The target was a DUF3253 domain-containing protein from Alphaproteobacteria.

Target sequence: MAMPSPNPAQFLSSLLSAVHELTGRRPPPTWTHVDKVQTRLGTANRDAIDAAIRVAVAKGWLRADGDPPSSITLTVGGIKLISPGEAGAKPK

Starting minibinder sequence: MTLLEAVERFIALLERARRKSPEAVREFRRHVRALARALQDEPELFTDSLDVSVIAIGMFASAIEAATDRQYVEIRRAILKILRGMRDALRRQ

Nothing was measured at the bench; all structures and effects on binding were computed.

Swapping in A36Y+F60M left the starting design a weaker predicted binder. The changes put a large aromatic ring in place of a methyl group on binder helix 2 and traded a ring for a flexible chain on helix 3. Neither design could be placed reliably on the target, so contacts could not explain the loss. The start remained the working design.

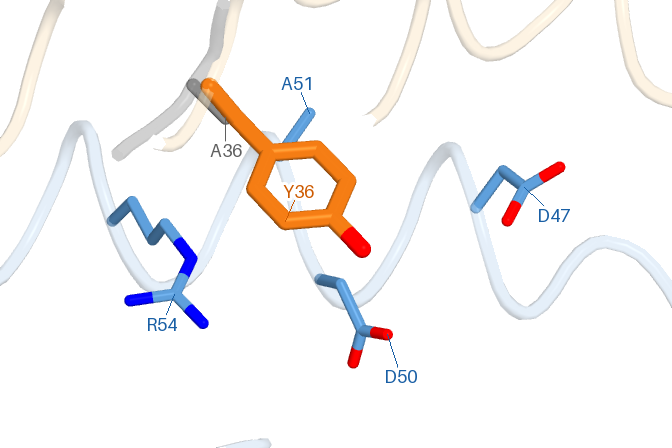
A36Y beside target D47, D50, A51 and R54, with the old side chain gray, the new one orange and target residues blue. Only one of the repeated predictions is pictured each time, with dashes for its possible hydrogen bonds; only those that persist from model to model count as bonds in the text.

What F46R+A56G did was reduce predicted binding. A hydrophobic loop residue of the binder became positively charged, and helix 3 lost a methyl group. Glycine tends to loosen helices, which may have contributed, but the binding geometry was uncertain before and after, and neither change was tested alone.

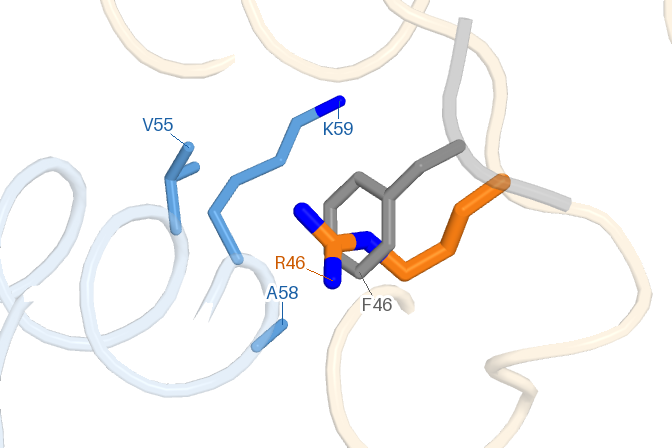
F46R with target V55, A58 and K59.

The read on R37Y+I75V was a loss in computed affinity. Binder helix 2 gave up a positive charge for an aromatic ring, while a hydrophobic side chain on helix 4 shrank by one carbon. With no dependable picture of either complex, the loss could not be traced to a contact.

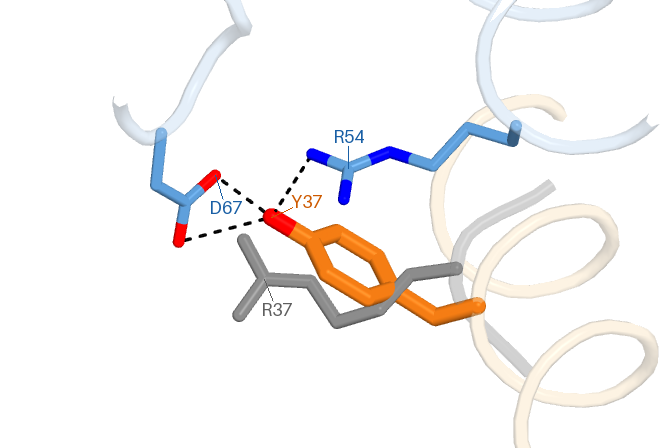
R37Y with target R54 and D67.

Set against the working design, I55T+S62H was predicted to bind more weakly. Both changes lay on binder helix 3, where a hydrophobic side chain became smaller and more polar and a small hydroxyl gave way to a ring. How the variant sat on the target remained unclear.

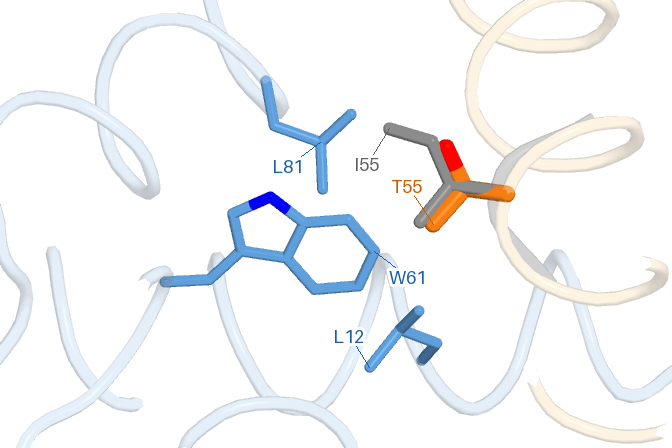
I55T, with the old binder laid onto the new pose, and target L12, W61 and L81.

In silico, the R33K variant's affinity declined relative to the working design. This lone change on binder helix 2 kept the positive charge, suggesting that arginine's longer reach or its forked hydrogen-bonding group mattered. Neither complex was well enough defined to confirm that.

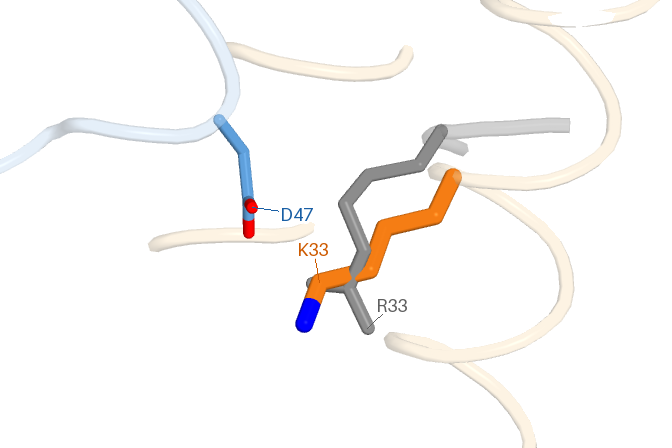
R33K with target D47.

Introduced into this binder, D51E+E74Y was a predicted setback. The acid on helix 3 grew by one carbon but kept its charge, and an acid on helix 4 became aromatic. The binder still had no settled position on the target, so the cause stayed open.

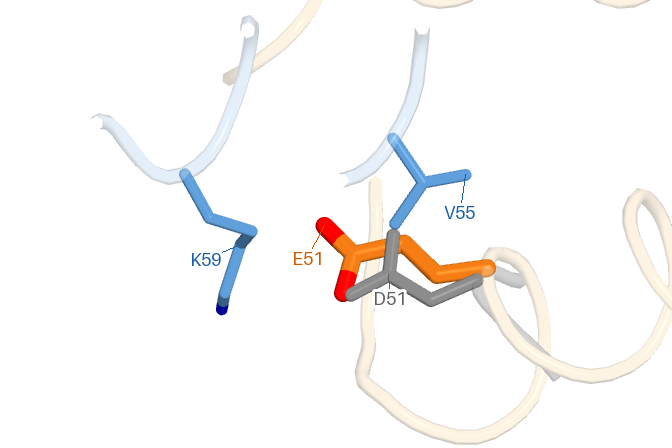
D51E with target V55 and K59.

Swapping in Q40G+M59Y gave a weaker binder in the model. Binder helix 2 lost a polar side chain, and a pliable methionine on helix 3 became a rigid ring. A looser helix or a poorer fit was plausible, though there were no trustworthy contacts to check.

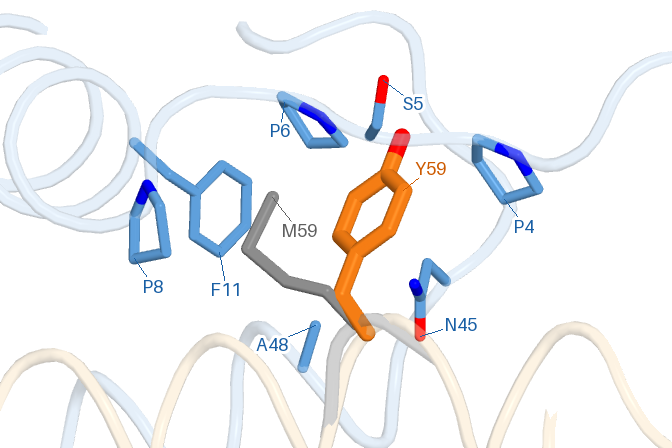
M59Y with target P4, S5, P6, P8, F11, N45 and A48.

The effect of Q40E+M59L was to lower predicted binding. These were gentler changes at the same binder positions, adding a negative charge at 40 and a branch at 59 with little difference in size. The complex was again unresolved, but the two variants together hinted that at least one of the original residues was hard to replace.

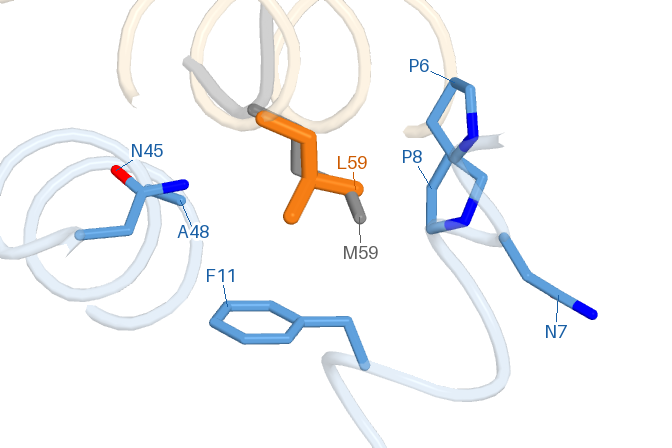
M59L with target P6, N7, P8, F11, N45 and A48.

For R37Q+I55V, the verdict was a drop in expected affinity. Binder helix 2 lost a charge and helix 3 lost some hydrophobic bulk, with no reliable placement to show what either touched. Earlier variants that neutralized R37 or shortened I55 had also fared worse, though always alongside a second change.

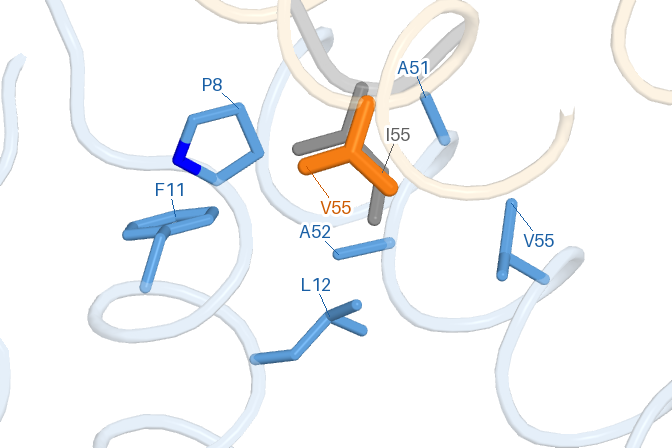
I55V with target P8, F11, L12, A51, A52 and V55.

Compared with the working design, L39I+Q40G was predicted to bind about the same. Neither new residue on binder helix 2 kept up a contact with the target. Q40G was tolerated here, which cast some suspicion on M59Y in the earlier pairing without proving it responsible. The starting sequence stayed the working design.

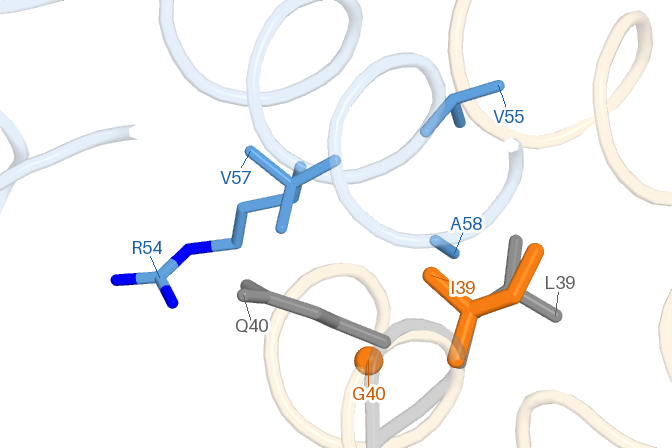
L39I+Q40G with target R54, V55, V57 and A58.

The computed affinity of Q40F+I75N fell below that of the working design. A polar position on binder helix 2 turned hydrophobic, and a hydrophobic one on helix 4 turned polar. The modelled arrangement was too uncertain to say which mattered.

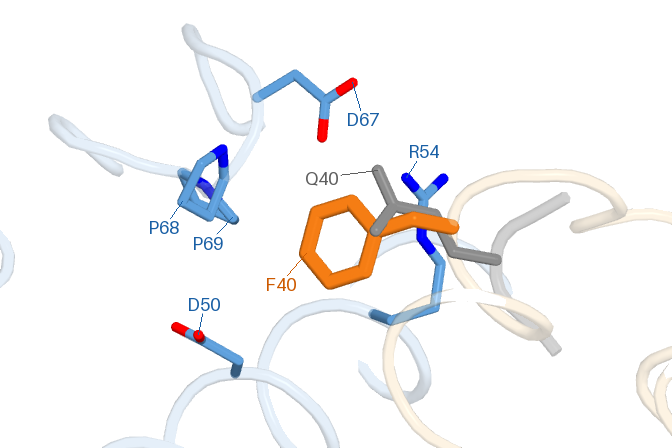
Q40F, with the old binder laid onto the new pose, and target D50, R54, D67, P68 and P69.

Introduced together, P43Y+D51L improved predicted binding. Unlike the starting design, this variant took up a well-defined position on the target. Y43, in a binder loop, rested against target A58, and L51 on binder helix 3 lay against target V55 and K59.

Leucine probably suited valine and the hydrocarbon stem of lysine better than an acid, which is costly to shield from water. Tyrosine offered a broad face to cover the small alanine. The credit could not be divided, and both changes entered the working design.

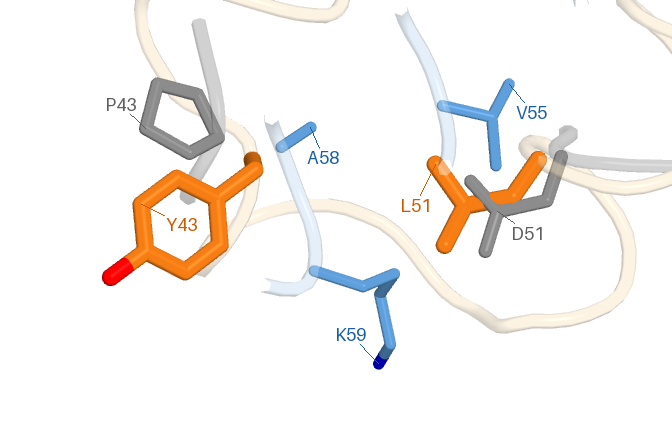
P43Y+D51L with target V55, A58 and K59.

Swapping in A56L left the binder far weaker by prediction. A56 on binder helix 3 had only grazed target P8, and with leucine there the complex lost its defined arrangement. The light contact probably marked a tight space with room for little more than a methyl group. Alanine was kept.

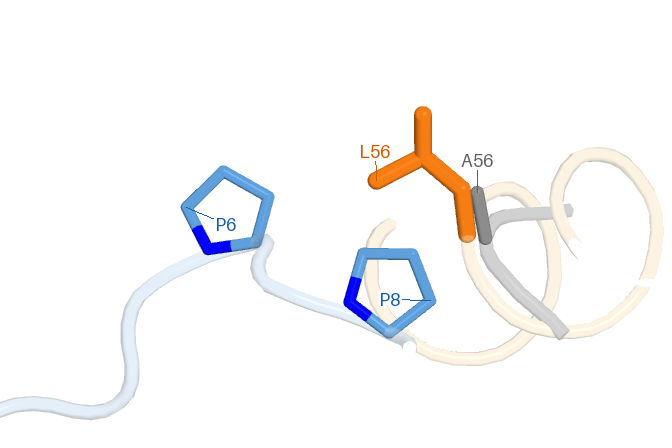
A56L with target P6 and P8.

What V52L did was boost predicted binding by a large margin. Valine on binder helix 3 had contacted target P8 alone, whereas the longer leucine reached both P8 and A9 on that target helix. A backbone hydrogen bond also appeared between binder G58 and target N45. The extra carbon plausibly covered more nonpolar surface and helped seat the helix, and V52L joined the working design.

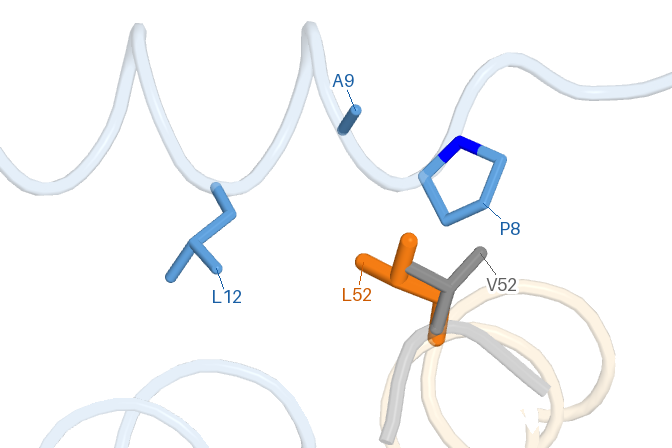
V52L with target P8, A9 and L12.

The read on V32N+L39A was a gain in modelled affinity. On binder helix 2, residue 32 only brushed target D47 as either valine or asparagine. L39 had skimmed target R54 and V55, while A39 made no lasting contact. Elsewhere, binder R37 and Q40 came to lie against target R54, and binder L51 lost its contact with target K59.

Trimming residue 39 may have let its neighbors approach the target's arginine, and a polar amide may have been more comfortable near the target's aspartate, but neither change was isolated. Both were carried forward.

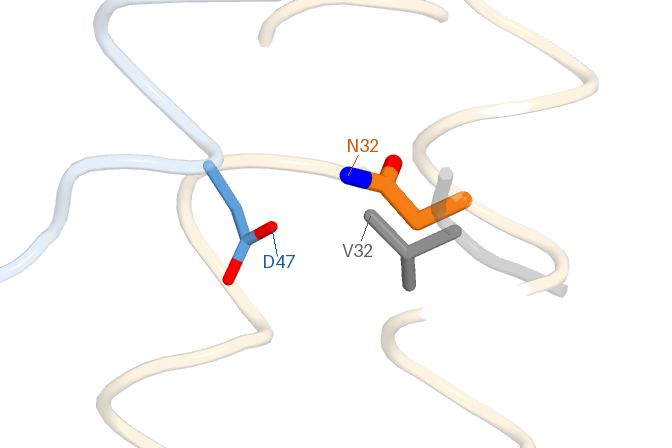
V32N with target D47.

Set against the working design, S49K was predicted to bind about equally well. Neither serine nor lysine at this spot on binder helix 3 engaged the target consistently. A hydrogen bond appeared between binder S62 and target N45 without any clear benefit, and the change was not kept.

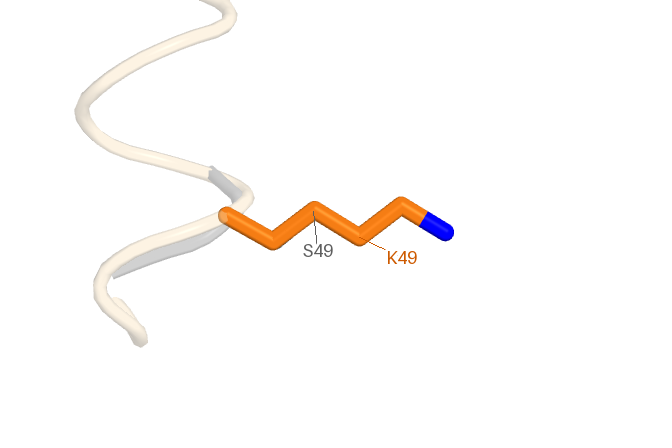
S49K, with no target residue close enough to be drawn.

The best design overall carried V32N+L39A+P43Y+D51L+V52L. It had a confidently modelled interface and was predicted to bind far better than the start.

Final sequence: MTLLEAVERFIALLERARRKSPEAVREFRRHNRALARAAQDEYELFTDSLLLSVIAIGMFASAIEAATDRQYVEIRRAILKILRGMRDALRRQ

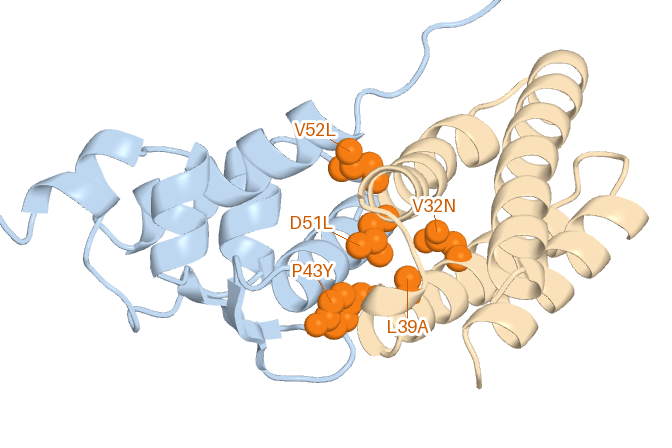
The whole final complex, with the target pale blue, the binder pale orange and side chains that differ from the start as orange spheres.

Against this target, the predictions favored a hydrophobic face on binder helix 3, with each side chain sized to its place. Leucine at 52, reaching target P8 and A9, was the clearest single gain, and leucine at 51 covered target V55. Binder I55 nestled among target P8, L12, A52 and V55, while the flexible binder M59 spanned target P6, N7, P8, F11 and A48. Position 56 did best as alanine. Binder Y43, F60 and I75 extended the nonpolar contact to target A58, P6 and M3, respectively.

Around that face, the favored design matched the target's polar groups. Binder R29 and R33 formed salt bridges with target D47, binder R37 with target D67 despite the like charge of target R54 nearby, and binder D48 with target K59. Binder Q40 hydrogen-bonded to target R54, and binder G58 and M59 made backbone hydrogen bonds to target N45.

The predictions argued most directly against bulk at binder position 56 and lysine in place of R33. Paired changes gave weaker grounds for avoiding an acid at 51, a shorter side chain at 55, replacement of M59 and loss of the positive charge at 37.